Tuning a minibinder against a DUF4178 domain-containing protein

The starting design, a 79-residue helical minibinder, lay with helices 1 and 3 against strands and loops of its target, a DUF4178 domain-containing protein.

Target sequence: MRYKIGDQVKVRRDLVVGRDYNGYTFLSEMEKCRGKILFVFDYIEGGYKLTNAPITWTEEMFETLDVKGLNSLENGMTCELRDGVICKLLENGYGTYFLHKNGILSTDLDEEYYDDLTSRSDSDNDIMKISVSDNPFDFTHGAIIWEREEAVEMTLDEIEEALGYKVKIVGS

Starting binder: SNLTPEEEKELAEGKIFTKKAINFVLSEADKYPDISGDIKAKAYSLMKQVDEAKNNAEVIALLYQLLDVFHELQQKVAQ

Predicted structure:
Amino acid sequence: MRYKIGDQVKVRRDLVVGRDYNGYTFLSEMEKCRGKILFVFDYIEGGYKLTNAPITWTEEMFETLDVKGLNSLENGMTCELRDGVICKLLENGYGTYFLHKNGILSTDLDEEYYDDLTSRSDSDNDIMKISVSDNPFDFTHGAIIWEREEAVEMTLDEIEEALGYKVKIVGS
Amino acid sequence: SNLTPEEEKELAEGKIFTKKAINFVLSEADKYPDISGDIKAKAYSLMKQVDEAKNNAEVIALLYQLLDVFHELQQKVAQ
């Protein structure tokens, strides 16, 4: 399951009553939840139960961000970096900035990131998680709209040690 | 203005964070005293306007004006 119990999600504003979203239908009882930030409190087969919300929800019903560089992000989005730093993304007509808790502004970010939001200069600055909330000055995560998925990197020796026997990597 | 207690808390928090950002820009401007006089004047004017702001929307607008001021400083530094 992409979302964990206790996570916040934001319900899409464009959901259509009667339409199927990954095996579950969006029903009229659910439509008052459009655009709301709600908490995951339980799982059900292929779906989620949300607090103060009826019926069953799927991840297709939640807002997500299709990342293609920093210009995919909007003002006020909360970004968590690989080193655990949490900052706010801000932009004006001249540039993109991170606002940090202590008031420091980082600038020139358009030149610092690849389209996949990894840092050109320091992997500690890779953007790992993006969320939205109703309060632009809240430096805790809100509703998660994007999170980096990475395979665990292991050397062949580390793999063999974990498995307890030798392995051979074959080509694709 | 009639703000709810939650709106009053948000306004107070917004003022605190925006003032921290203004102080950061002032501290950056202090590194370049020959070229930053106008920048510092604008930042002090923003500080006063933050103090007088009556709702969070006004504070956010002032934060965006601060970004323009910071950009102006960076342009002067690059020259």

On binder helix 1, E10 touched target N135, F17 sat against target K101, F137 and F139, K20 met target N102, and F24 covered target G103, I104 and L105. On helix 3, V59, I60 and L63 gathered around target F137, while L67 and F70 shared target Y97 and L105. Binder Y64 and D68 hydrogen-bonded to target N75 and N92 respectively, and H71 leaned on target Y94.

All structures and outcomes here were computed, not measured. Mutations are always in the binder, and each step was compared with the template, meaning the best design up to that point.

Step 1. With L63G/Y64I, predicted binding was badly compromised. L63 had rested on target L90 and F137, and Y64 had hydrogen-bonded to target N75. The variant could not be placed reliably. Glycine removes a hydrophobic side chain and destabilizes helices, and isoleucine lacks the hydroxyl, so either could have been responsible.

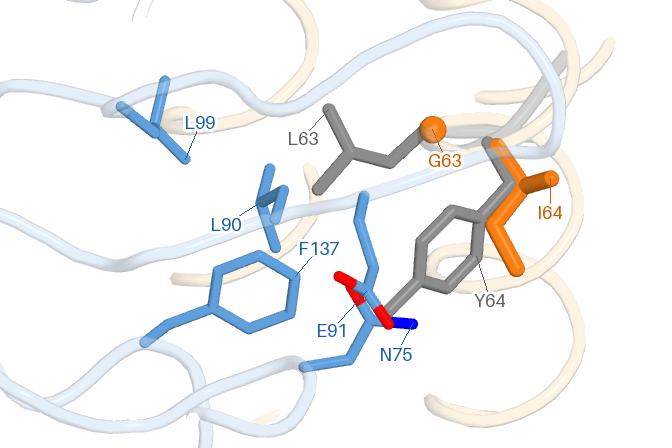
L63G/Y64I overlaid on the earlier pose near target N75, L90 and F137, with old side chains gray, new ones orange and target residues blue. These views use one predicted model apiece and draw its polar contacts as dashes; a bond that most other predictions lack is treated as absent in the text.

Step 2. The V25A/F70Y variant was dropped, with far weaker predicted binding. V25 had only grazed target L105, whereas F70 lay against target Y97 and L105. No dependable pose emerged. The added hydroxyl may have suited that greasy patch poorly, though V25A was not tested separately.

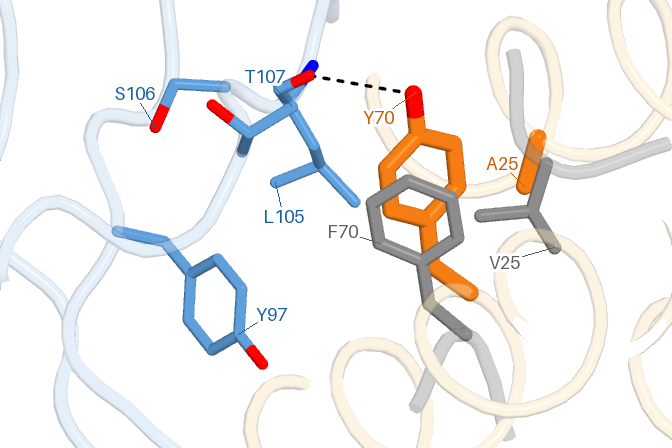
V25A/F70Y beside target Y97, L105 and T107.

Step 3. The predicted interface for Q74S was better than the template's, so it became the new template. Q74 had brushed target Y97, T107 and D108, while serine made no lasting contact. Elsewhere, binder L63 picked up target L99. Trimming an unproductive side chain may have let the helix settle, but the contacts explain little.

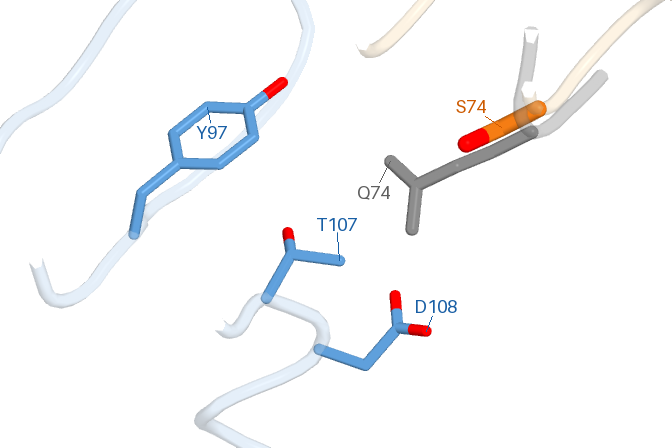
Q74S near target Y97, T107 and D108.

Step 4. The effect of A21S/V25E/L67T on predicted binding was a large reduction. S21 gained a hydrogen bond to the backbone of target G103, and E25, like valine, scarcely reached target L105. T67 hydrogen-bonded to target N92 and kept L90 and L105, but lost Y97. Binder F24 lost target L105 as L66 gained it. The new polar bonds apparently could not make up for the altered hydrophobic packing.

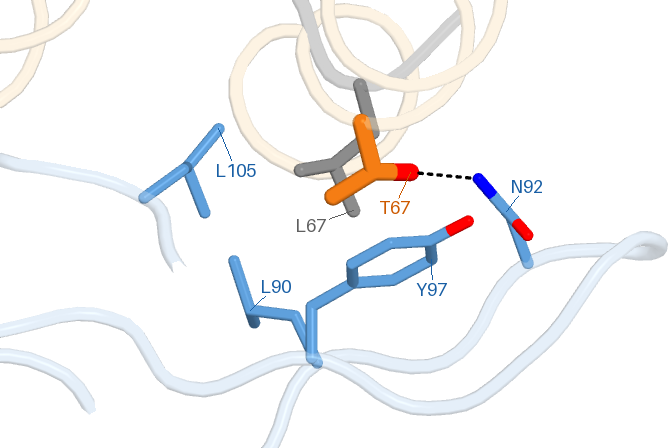
L67T among target L90, N92, Y97 and L105.

Step 5. Introduced into the template, E13D/L67I/F70L produced a large loss in predicted binding. E13 had been marginal, near target N135, but L67 and F70 had both covered target Y97 and L105. The model found no convincing placement. Both replacements stayed hydrophobic, which suggests that shape mattered here, although the three mutations cannot be separated.

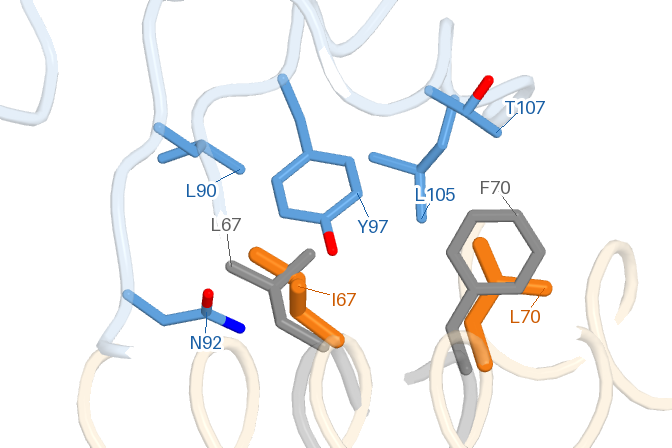
L67I/F70L facing target L90, Y97, L105 and T107.

Step 6. Once K9A/K20R was introduced, the binder was predicted to bind more tightly, and both mutations were carried forward. Position 9 stayed clear of the target. R20 kept lysine's contact with target N102 and added a hydrogen bond to the backbone of target K101, a good job for a guanidinium group. Binder F24 and D68 also gained packing on target G103 and Y94 respectively. Arginine is the likelier contributor, though it was not isolated.

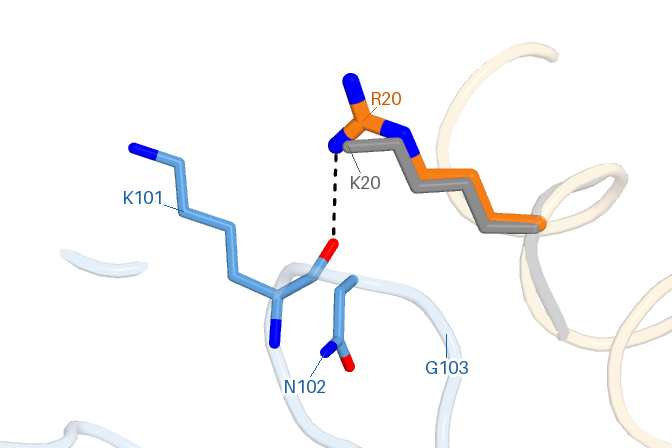
K20R next to target K101, N102 and G103.

Step 7. With F17Y/L66F, the model expected binding to suffer severely. F17 had nestled among target K101, F137 and F139, and L66 had just reached target L105. The variant had no trustworthy pose. Both side chains grew, so crowding is plausible at either position.

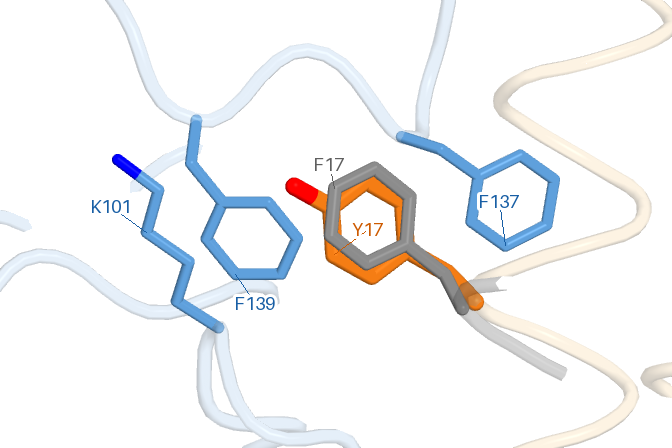
F17Y against target K101, F137 and F139.

Step 8. The F17H/S27D/S74K variant was a keeper, predicted to bind better, and became the template. H17 retained phenylalanine's partners, target K101, F137 and F139, and added a hydrogen bond to the K101 backbone. Where serine had made no steady contact, K74 lay along target T107 and formed a salt bridge with D108. Position 27 remained off the interface, and binder D68 lost its packing on target Y94. Either new polar interaction, or both, could explain the gain.

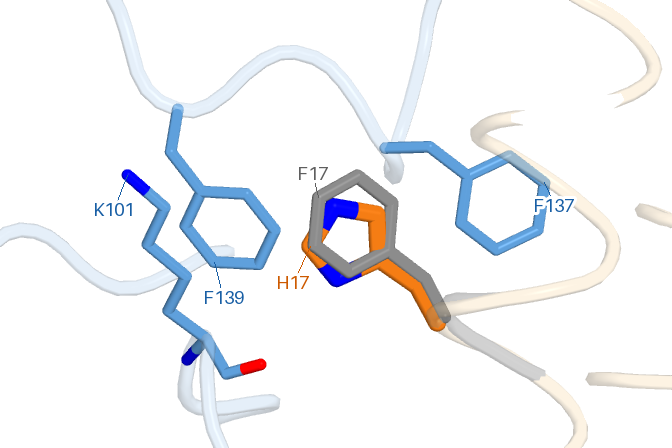
F17H with target K101, F137 and F139.

Step 9. For G14D/R20F/A21L, the predicted interface was far worse than the template's. G14 had lain close to target F137, and A21 close to target L99 and G103. No reliable pose was found. Larger side chains may have crowded those spots, and phenylalanine could not supply R20's hydrogen bond to target K101.

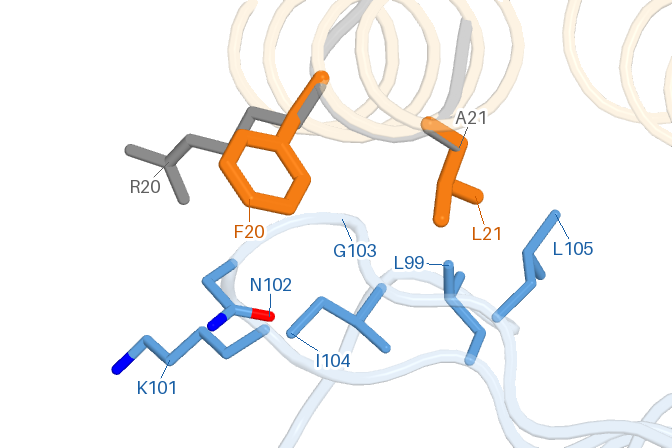
R20F/A21L overlaid on the earlier pose by target L99, K101, N102 and G103.

Step 10. The computed effect of G14D/H17N/A21I on binding was a steep reduction. D14 now pressed on target F137, and I21 on target L99, G103 and L105. N17 kept only F137, giving up F139 and the K101 hydrogen bond. Binder R20 also lost its bond to K101, and binder F24 and N56 lost target G103 and F137 respectively. Added bulk may have displaced helix 1, and a new backbone hydrogen bond from binder L67 to target N92 did not rescue it.

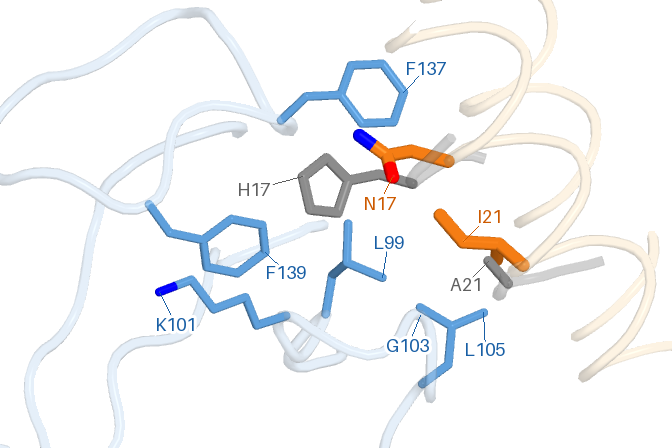
H17N/A21I near target L99, K101, G103, L105, F137 and F139.

Step 11. Placed in the template, K54E produced no net change in predicted binding and was not kept. Neither side chain at this loop position engaged the target, which probably explains why reversing the charge mattered so little.

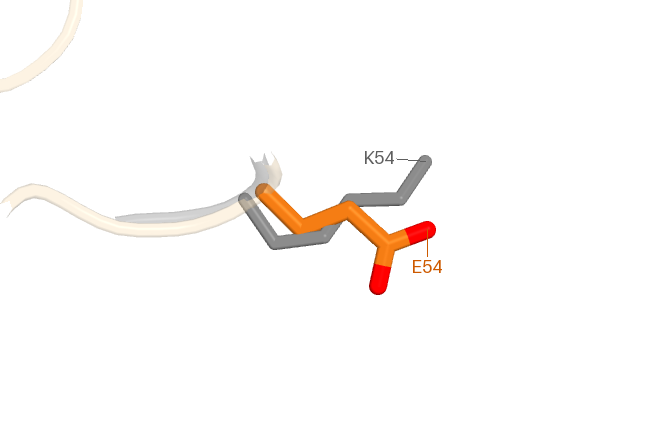
K54E, with no target residue near enough to draw.

Step 12. Once T18W/L67H/H71G went in, the design became a far weaker binder by prediction. T18 had skimmed target F137, L67 had sat on target L90, Y97 and L105, and H71 on target Y94. The pose became uncertain. Tryptophan's bulk, histidine's polarity in a hydrophobic spot and the missing ring at 71 were all plausible causes.

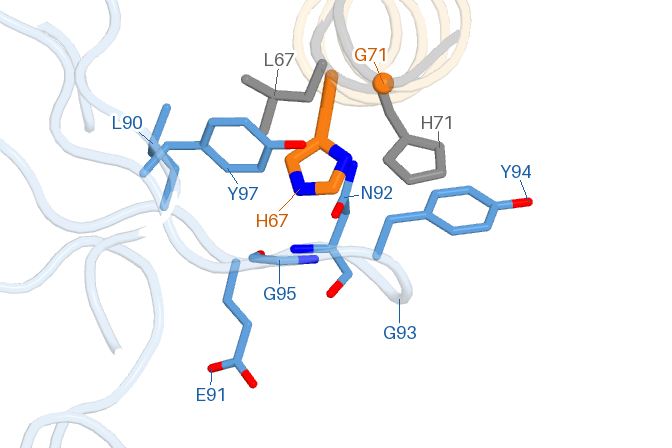
L67H/H71G overlaid on the earlier pose near target L90, N92, Y94 and Y97.

Step 13. With L67Q alone, predicted binding was heavily compromised. No credible pose remained, so this time the damage traced to position 67. An amide probably could not replace leucine against the nonpolar surfaces of target L90, Y97 and L105.

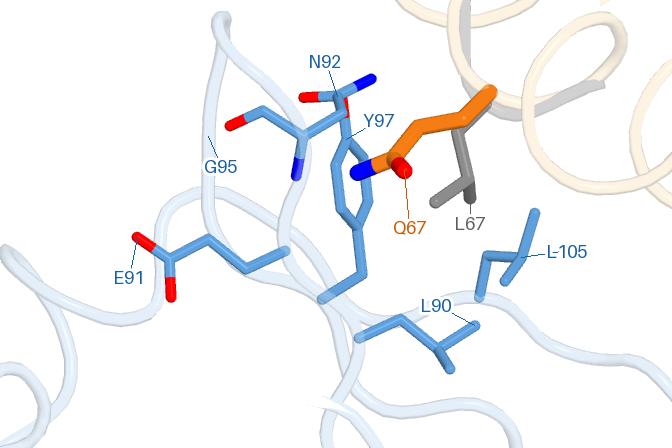
L67Q overlaid on the earlier pose by target L90, Y97 and L105.

Step 14. The A21P variant gave no predicted gain or loss, and the template stayed. Proline packed against target L99, G103 and L105, where alanine had made only glancing contact, but binder H17 lost its packing on target K101. These changes may have cancelled. Proline usually strains a helix, so this tolerance deserves caution.

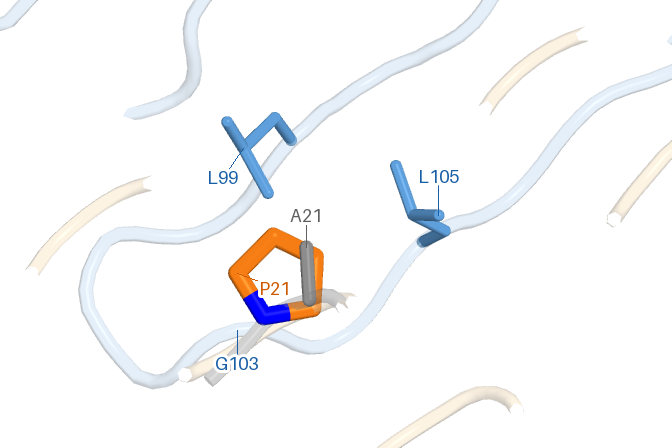
A21P beside target L99, G103 and L105.

Step 15. The modelled interface for L67Y was much worse than the template's. Again the binder could not be docked with confidence. Tyrosine was probably too large for leucine's place among target L90, Y97 and L105. Together with the threonine, isoleucine, histidine and glutamine variants, this suggested a need for both leucine's shape and its hydrophobicity.

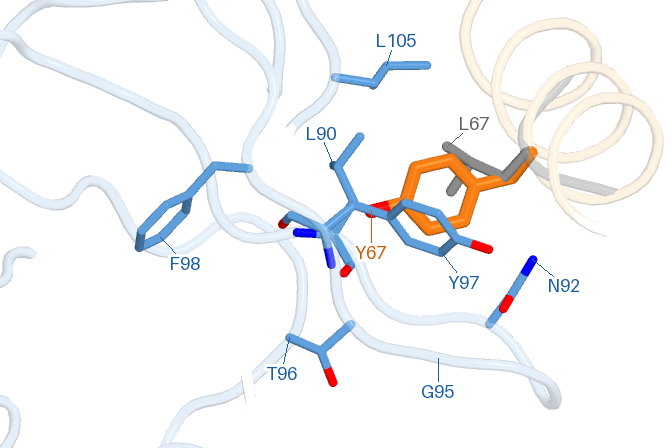
L67Y overlaid on the earlier pose among target L90, Y97 and L105.

Step 16. The effect of A21P/L66V on predicted binding was neutral, and neither was retained. P21 repeated the trade seen in step 14, and V66 touched target L105 as lightly as leucine had. Comparing the two steps suggests that shrinking position 66 cost little.

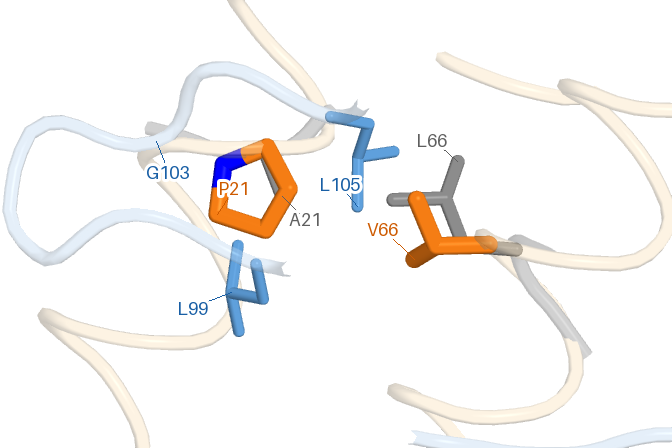
A21P/L66V near target L99, G103 and L105.

Step 17. Added to the template, R20Q/V25I/K74Q produced a loss in predicted binding. Q20 still met target N102 but lacked the hydrogen bond to target K101, and Q74 lost the salt bridge to target D108. I25 and A21 gained packing on target L105 and G103 respectively, while binder F24 and N56 lost target G103 and F137. Removing the two basic side chains probably outweighed the new packing.

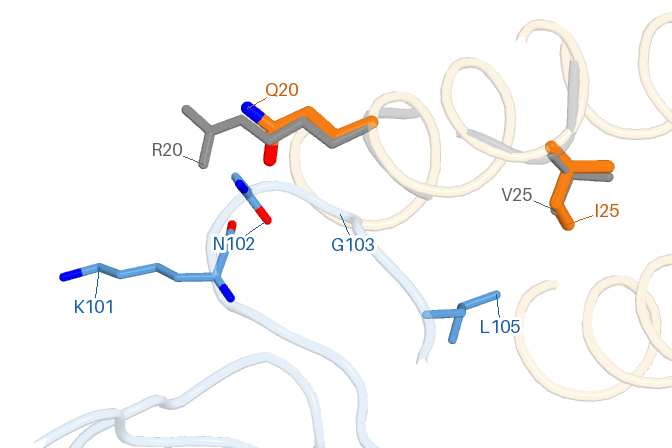
R20Q/V25I by target K101, N102, G103 and L105.

Step 18. Once E10N/K74P was introduced, the binder was expected to bind more weakly. N10 gave up a faint contact with target N135, and P74 lost target T107 and D108. Binder D68, F70 and H71 gained contacts with target Y94, S106 and Y97 respectively, without compensating. As in step 17, the missing salt bridge was a likely cause, and proline may also have disturbed the helix.

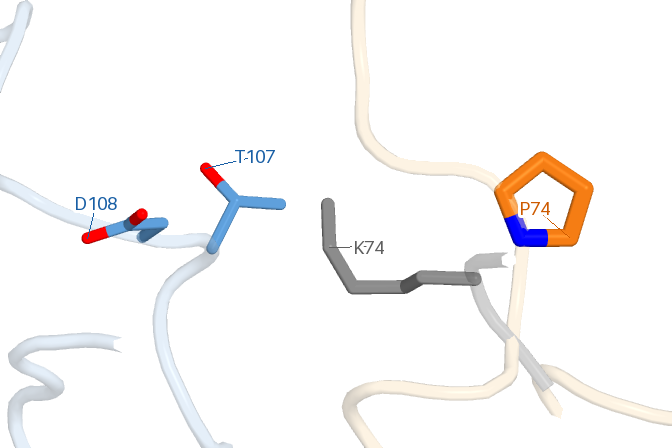
K74P near target T107 and D108.

The best design was the step 8 template, K9A/F17H/K20R/S27D/Q74K relative to the start. It had a confidently modelled interface and was predicted to bind far better than the starting design.

Final binder: SNLTPEEEAELAEGKIHTKRAINFVLDEADKYPDISGDIKAKAYSLMKQVDEAKNNAEVIALLYQLLDVFHELKQKVAQ

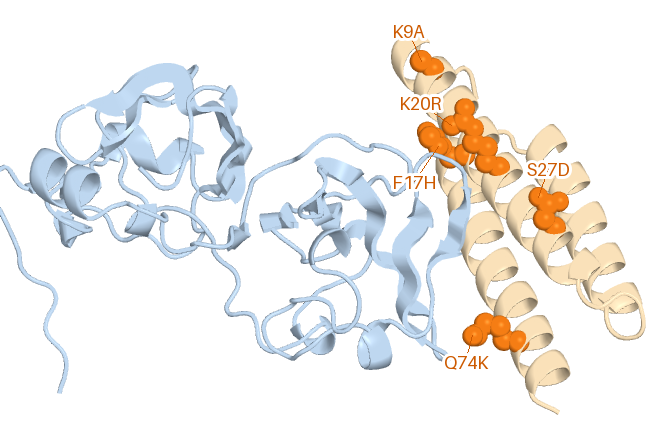
The whole final complex, with the target pale blue, the binder pale orange and side chains that differ from the start as orange spheres.

For this target, the predictions favored a closely fitted hydrophobic center with polar contacts around it. The clearest requirement was binder L67 on target L90, Y97 and L105. Around it, the best design kept F24 and F70 on target L105, and V59, I60 and L63 on target F137, with Y64 and D68 hydrogen-bonding to target N75 and N92 and H71 against target Y94. At the edges, the predictions favored a hydrogen-bonding ring at 17 and arginine at 20, both reaching the target K101 backbone, and lysine at 74 opposite target D108, though each arrived with other mutations.

They argued most directly against polar or bulky replacements at 67. Evidence from combined mutations also warned against stripping L63 or Y64, altering F70, putting aspartate at 14 or leucine or isoleucine at 21, and removing the basic side chains at 20 and 74.